Scientist: Which surface of this bacterial nuclear transport factor 2 family protein does our 82-residue minibinder cover?

Colleague: Mostly a face of beta strands and the adjoining loops, with two binder helices lying across it. All structures and outcomes here are computed, not measured.

Scientist: The target sequence is: MSQDNENIARRWIDAFNAHDLEKLLSLYDDNAVHFSPKLKLRHPETNGLISGKQSLRSWWQDAFDRLPTLQYNLTSLTSGPNSIFMEYTRVVSGEADMLVAEVLEIKDGLIVASRVYHG

The starting binder is: MKKNMTPEEKEAYEIAKSLIKELLEKYEESEDPESKNAFGYLAFLIHRAWRNGNLKKAVKILKKGKKAGLSAEEMAERLAAL

The predicted pose of the binder on its target:
């Protein structure tokens, strides 16, 4: 369980850093929900919460298009029974580095919910 | 990670990992979105405190808050000020 969750998190980071949208989305349940403070800021009508692969696809495609140098440098993983807490640094050329944490909730080997935290 | 952690830094790191794991368990047990958010945010603040060299202060704040019966949100407010 915890080894499987860590494997999902590492595949998540690898797909994200490759800006490989379809590989990233393949880790998610069709009805997964995602919360992000940056999503709340850029799309206030969502209150930071979106659901479904179509919304996730649109969100990450926009991020990869706007931020071609965006990378998440993983610094630590901590597993729960059905979740994984990822600690990483967000790096974008021309922007200050930012400490981030993200929880992935996992069911049947797929991400069903994710929540991003930063300060 | 730092290459050559002192014994105190290694102990602080292990404490941080243990606290984050405990908070993640509470996160999973929570049905309420507000509670999930609070537990995850506390875990992030411990991560930040550790990365900023403030983990000992963060642990003190958490111990005092837990003894005083503070909510996760109240403890997060204190950690965020750190």
């Amino acid at each position: 369980m915890s080894q499987d969750n860590e494997n999902i998190a590492r595949r998540w980071i690898d797909a994200f850093n490759a800006h490989d949208l379809e590989k990233l989305l393949s880790l998610y349940d069709d009805n997964a929900v995602h919360f992000s403070p940056k999503l709340k800021l850029r799309h206030p009508e969502t209150n930071g919460l979106i659901s479904g692969k179509q919304s996730l696809r649109s969100w990450w495609q926009d991020a990869f298009d706007r931020l071609p140098t965006l990378q998440y440098n993983l610094t630590s993983l901590t597993s729960g029974p059905n979740s994984i807490f990822m600690e990483y640094t967000r790096v974008v050329s021309g922007e200050a580095d930012m400490l981030v944490a993200e929880v992935l909730e996992i069911k049947d080997g797929l991400i069903v919910a994710s929540r991003v935290y930063h300060g | 990670m730092k290459k050559n952690m002192t014994p105190e830094e290694k102990e602080a790191y292990e404490i941080a990992k243990s606290l984050i794991k405990e908070l993640l368990e509470k996160y999973e047990e929570s049905e309420d979105p507000e509670s999930k958010n609070a537990f995850g945010y506390l875990a992030f603040l411990i991560h930040r405190a550790w990365r900023n060299g403030n983990l000992k202060k963060a642990v003190k704040i958490l111990k005092k808050g837990k003894k005083a019966g503070l909510s996760a949100e109240e403890m997060a407010e204190r950690l965020a000020a750190l």

Binder Tyr27, in helix 1, lies against target Val103 and Glu105 and hydrogen-bonds to the latter. Is Y27N predicted to bind better?

Colleague: No, far worse, and no reliable pose emerges. Asparagine may be too short to reach across this patch.

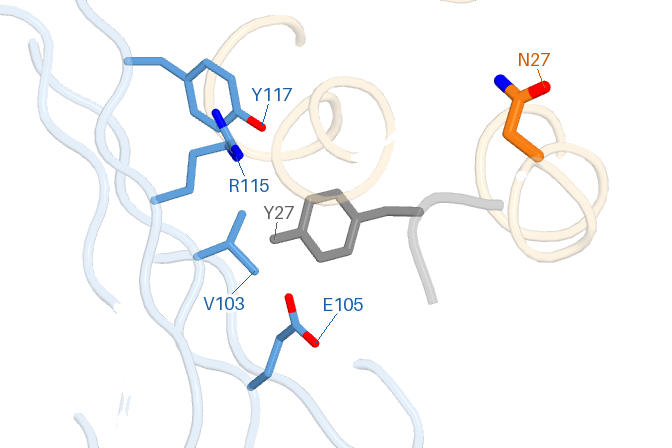
Y27N (old side chain gray, new orange) overlaid on the earlier pose, with target Val103, Glu105, Arg115 and Tyr117 in blue. Here and below, any dashes link polar atoms that lie close in one sampled model; the discussion ignores those that don't recur across predictions.

Scientist: Binder Glu28 covers the target's Pro81, Asn82 and Ser83, hydrogen-bonding to the last two. How would you characterise E28S?

Colleague: Predicted binding is essentially unchanged. Serine touches only Pro81, so those hydrogen bonds seem dispensable.

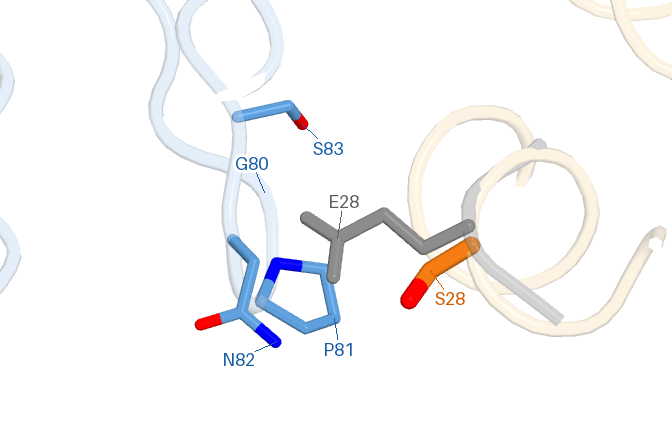
E28S beside target Pro81, Asn82 and Ser83.

Scientist: Back at binder Tyr27, against target Val103 and Glu105, is Y27Q a downgrade?

Colleague: No, a lateral move in the predictions. Glutamine gives up those contacts but hydrogen-bonds to target Tyr117. Its extra reach over asparagine may matter.

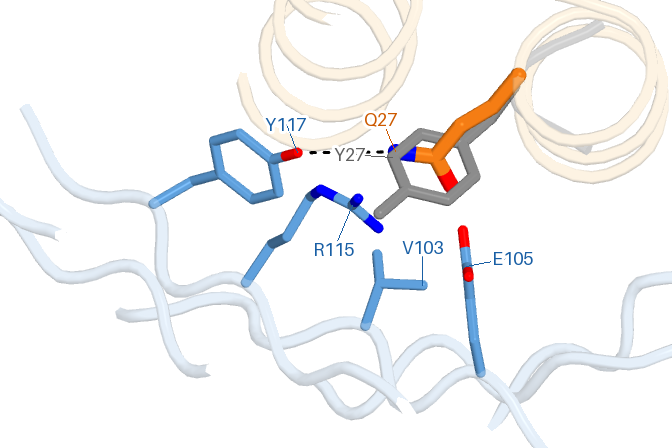
Y27Q with target Val103, Glu105 and Tyr117.

Scientist: In helix 2, binder Asn37 touches and hydrogen-bonds to target Arg115. Does N37R gain or lose affinity?

Colleague: Neither, as modelled. Arginine puts a like charge near Arg115, but its backbone bonds to target Tyr117, perhaps compensating.

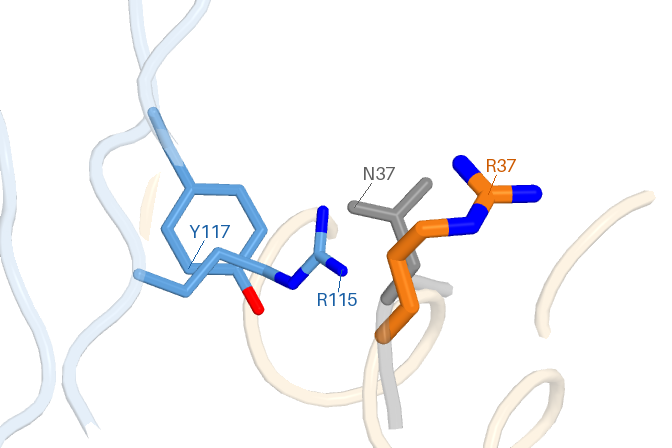
N37R near target Arg115 and Tyr117.

Scientist: Binder Ala43 rests on target Phe85. Is A43V predicted to be better?

Colleague: No, comparable. Valine meets the same ring, while binder Lys17 and Ile20 lose contacts with target Thr78, possibly offsetting the added packing.

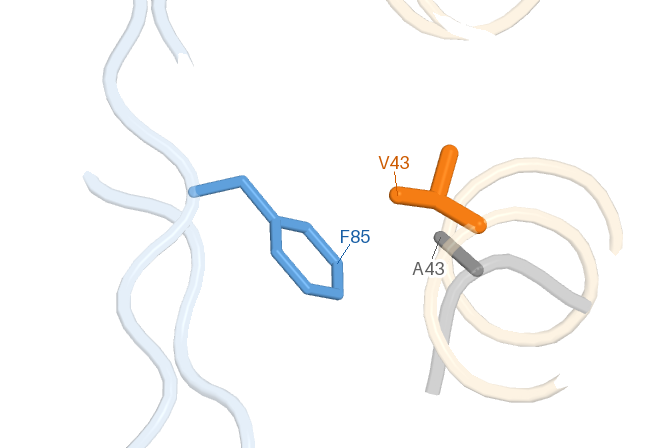
A43V against target Phe85.

Scientist: What does E28Q do, where the binder's glutamate grips target Pro81 through Ser83?

Colleague: It impairs predicted binding. Glutamine keeps all the same contacts, so they don't explain the drop.

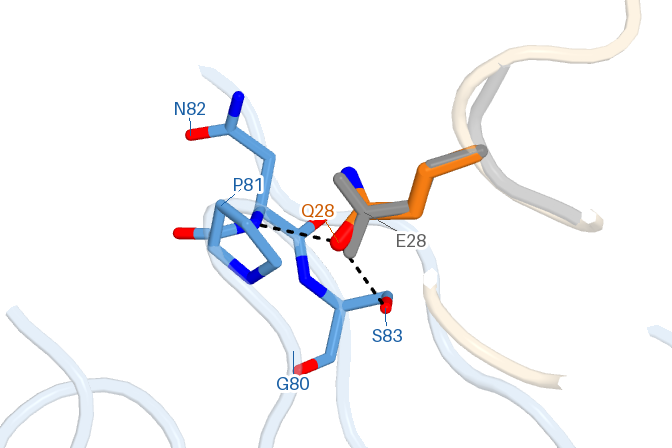
E28Q beside target Pro81, Asn82 and Ser83.

Scientist: Is N37L, replacing the binder asparagine bonded to target Arg115, a step down?

Colleague: No, it is predicted to be level. Leucine leans on target Phe35 and Arg115, and binder Tyr27 now bonds to that arginine, which may be a fair exchange.

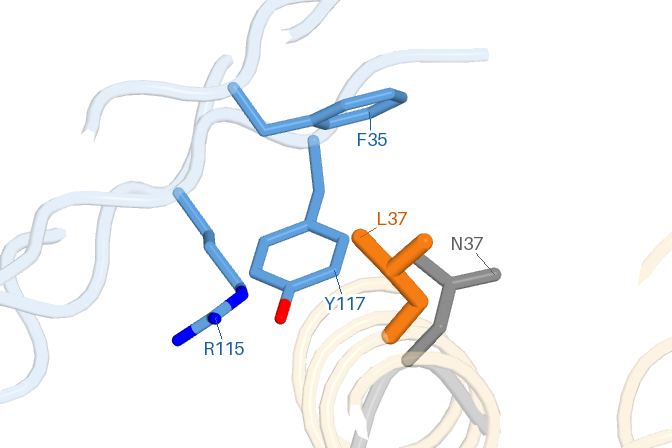
N37L with target Phe35 and Arg115.

Scientist: Binder Lys17, in helix 1, hydrogen-bonds to target Ser76, Thr78 and the Leu77 backbone. Does K17N gain or lose affinity?

Colleague: It loses predicted affinity. Asparagine only grazes Thr78, probably lacking lysine's reach to this strand.

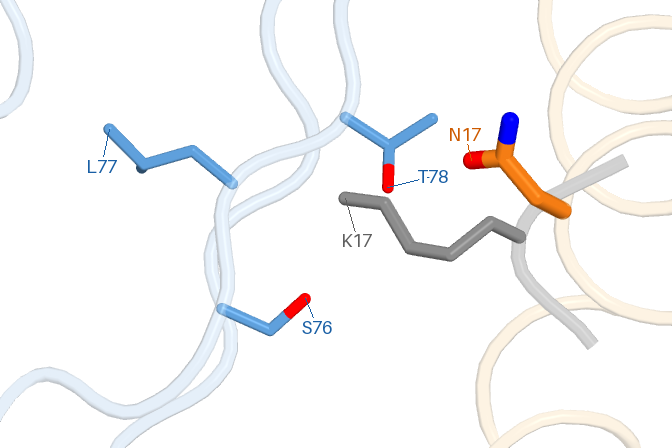
K17N facing target Ser76, Leu77 and Thr78.

Scientist: Binder His47, in helix 2, presses on target Glu87 and hydrogen-bonds to it. Is H47A predicted to bind better?

Colleague: Yes, and it becomes the best design so far. Alanine still touches Glu87, while binder Lys17 gains packing with target Thr78, and binder Glu25 with target Pro81. Histidine's polar ring may have suited this spot poorly despite its hydrogen bond.

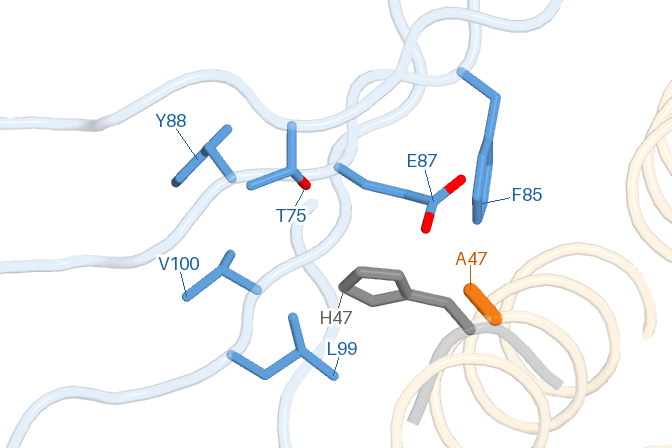
H47A near target Phe85, Glu87 and Leu99.

Scientist: With H47A kept, binder Ala16 has no steady contact with the target. What is the outcome of A16K?

Colleague: Improved predicted binding, making A16K+H47A the best design so far. Lysine hydrogen-bonds to target Ser76 and forms a salt bridge with target Glu87. Binder Tyr13 also bonds to Ser76, although binder Lys17 loses its bonds to Ser76 and Thr78. The new charge pair plausibly outweighs that loss.

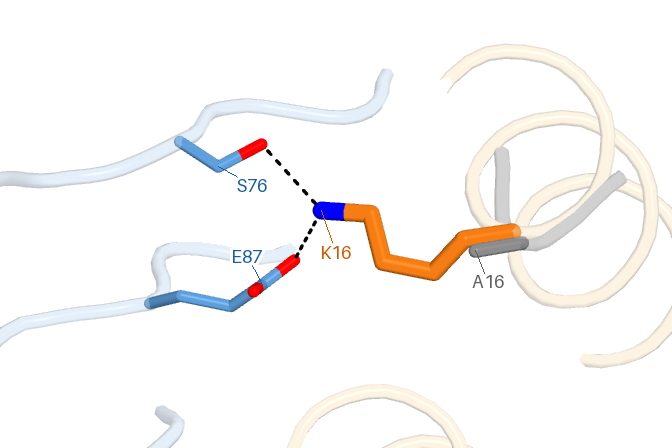
A16K with target Ser76 and Glu87.

Scientist: On that design, binder Ala47 touches target Glu87. Is A47V a downgrade?

Colleague: No, a sideways move in the model. Valine also reaches target Phe85 and Leu99, but the extra nonpolar contact brings no evident benefit.

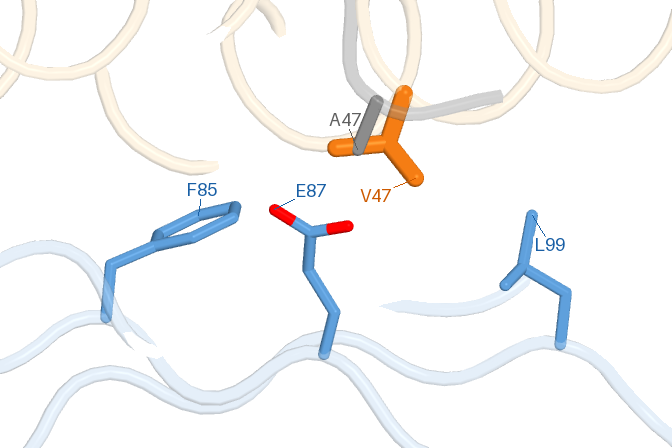
A47V among target Phe85, Glu87 and Leu99.

Scientist: Does A47Y, replacing that same alanine by target Glu87, gain or lose affinity?

Colleague: Neither is predicted. Tyrosine contacts target Glu87, Leu99 and Val100 and bonds to the Tyr88 backbone, while some packing elsewhere disappears. A large ring fits, so bulk alone was probably not histidine's drawback.

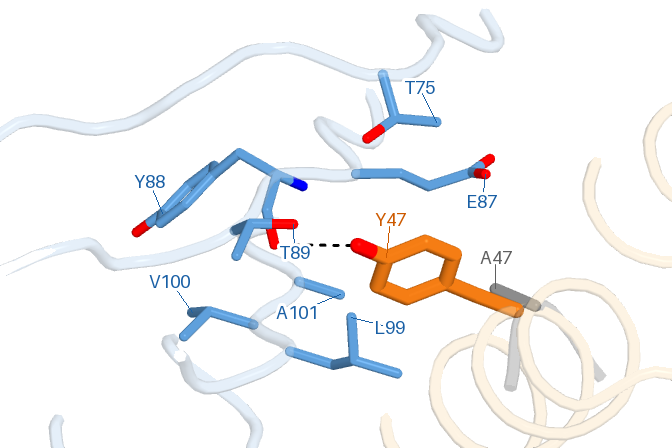
A47Y with target Glu87, Tyr88, Leu99 and Val100.

Scientist: Binder Glu28 still holds target Pro81 through Ser83. Is E28D predicted to be better?

Colleague: No, similar. Aspartate touches Pro81 and Asn82 and still hydrogen-bonds to Asn82 and Ser83, so the shorter chain seems sufficient.

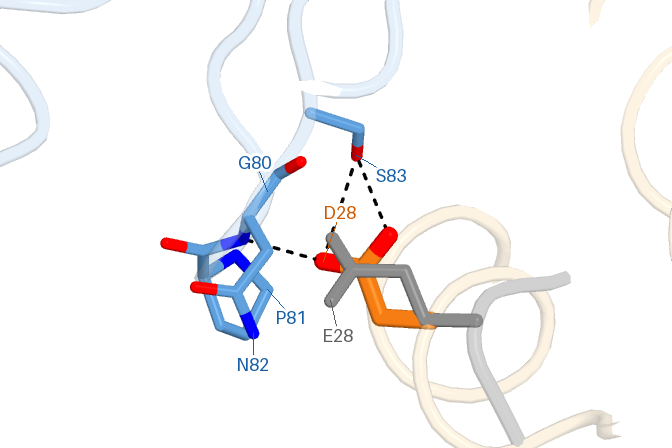
E28D beside target Pro81, Asn82 and Ser83.

Scientist: Binder Tyr27 meets target Val103 and bonds to Glu105. How does Y27F fare?

Colleague: Computed binding holds steady. Phenylalanine keeps the packing on both without the hydrogen bond, suggesting that the hydroxyl adds little.

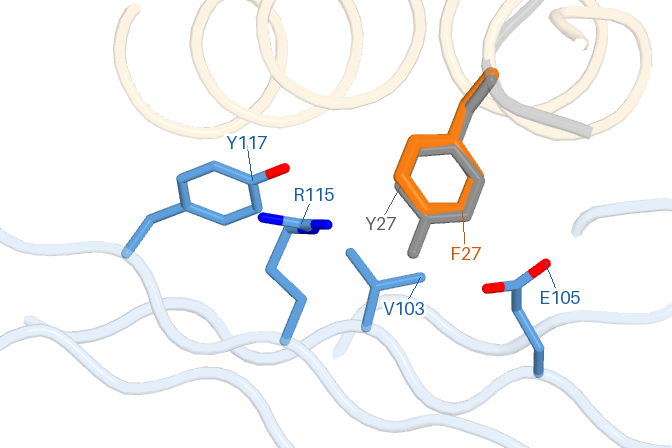
Y27F against target Val103 and Glu105.

Scientist: Binder Leu24 nestles among target Thr78, Gly80, Phe85 and Val103. Should L24I count as a downgrade?

Colleague: No, the prediction is about even. Isoleucine retains only Phe85, which may be the contact that matters most here.

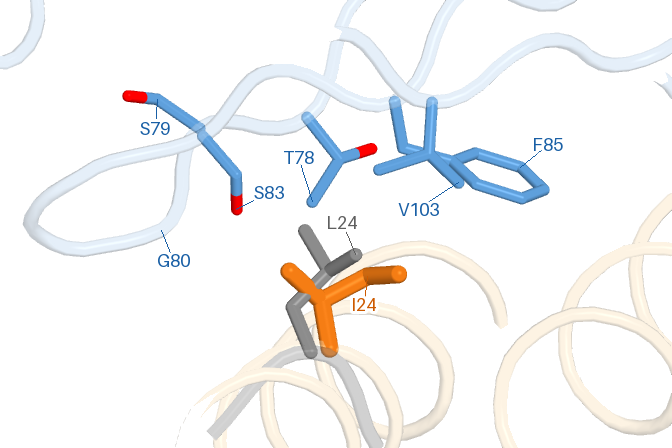
L24I among target Thr78, Gly80, Phe85 and Val103.

Scientist: Binder Pro33, in helix 2, just brushes target Arg115. Does P33W gain or lose affinity?

Colleague: Neither, by prediction. Tryptophan lies against target Phe35 and Arg115, but covering this edge of the site appears to add little.

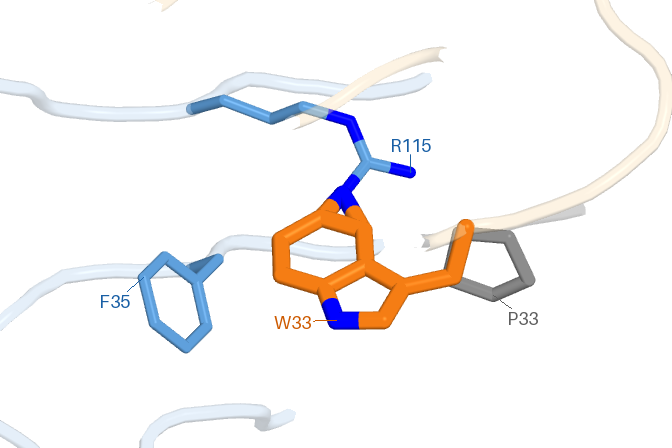
P33W with target Phe35 and Arg115.

Scientist: In the best design so far, binder Asn37 bonds through its backbone to target Tyr117. Is N37L predicted to be better in this setting?

Colleague: No, comparable again. Leucine touches target Phe35, and binder Lys36 supplies a backbone bond to Tyr117 instead, which may preserve the balance.

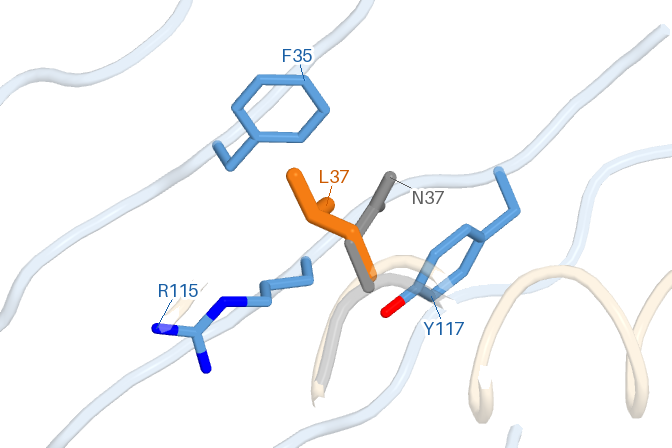
N37L near target Phe35, Arg115 and Tyr117.

Scientist: And E28L, replacing the binder glutamate that bonds to target Asn82 and Ser83?

Colleague: Predicted binding stays much the same. Leucine contacts target Pro81, Ser83 and Glu105 without hydrogen bonds. Since neutral serine and leucine are both tolerated, loss of charge alone cannot explain glutamine's result.

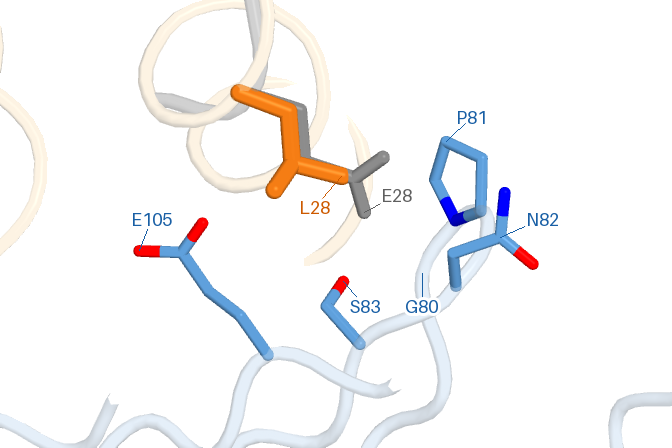
E28L with target Pro81, Ser83 and Glu105.

Scientist: Which design is best overall?

Colleague: A16K+H47A, which is predicted to bind far better than the start, with a confidently modelled interface.

Its sequence is: MKKNMTPEEKEAYEIKKSLIKELLEKYEESEDPESKNAFGYLAFLIARAWRNGNLKKAVKILKKGKKAGLSAEEMAERLAAL

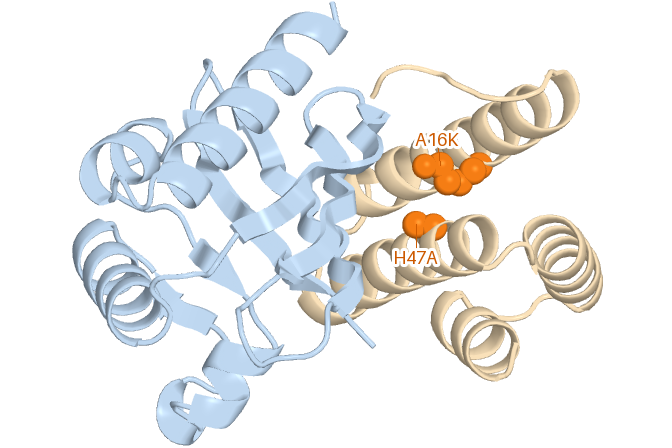
The final complex, with the target pale blue, the binder pale orange and the A16K and H47A side chains as orange spheres.

Scientist: What does this target want from a binder?

Colleague: The predictions favor long, positively charged side chains at binder positions 16 and 17, reaching target Ser76 through Thr78, with Lys16 also pairing with Glu87. Binder Ile20, Leu24 and Ala43 give nonpolar cover to target Phe85, and isoleucine at 24 or valine at 43 serves about as well. Binder Phe44 spans target Leu99 through Ala101 and Tyr117 through Gly119, though no variant tests its importance.

Binder position 27 seems to need reach, from an aromatic ring or glutamine. Alanine is enough at 47, where valine and tyrosine also fit. Positions 28, 33 and 37 accept quite different side chains without a predicted gain, so added contacts alone promise little. The predictions argue against asparagine at 17 and especially at 27, histidine at 47, and glutamine at 28, the last for reasons the contacts leave open.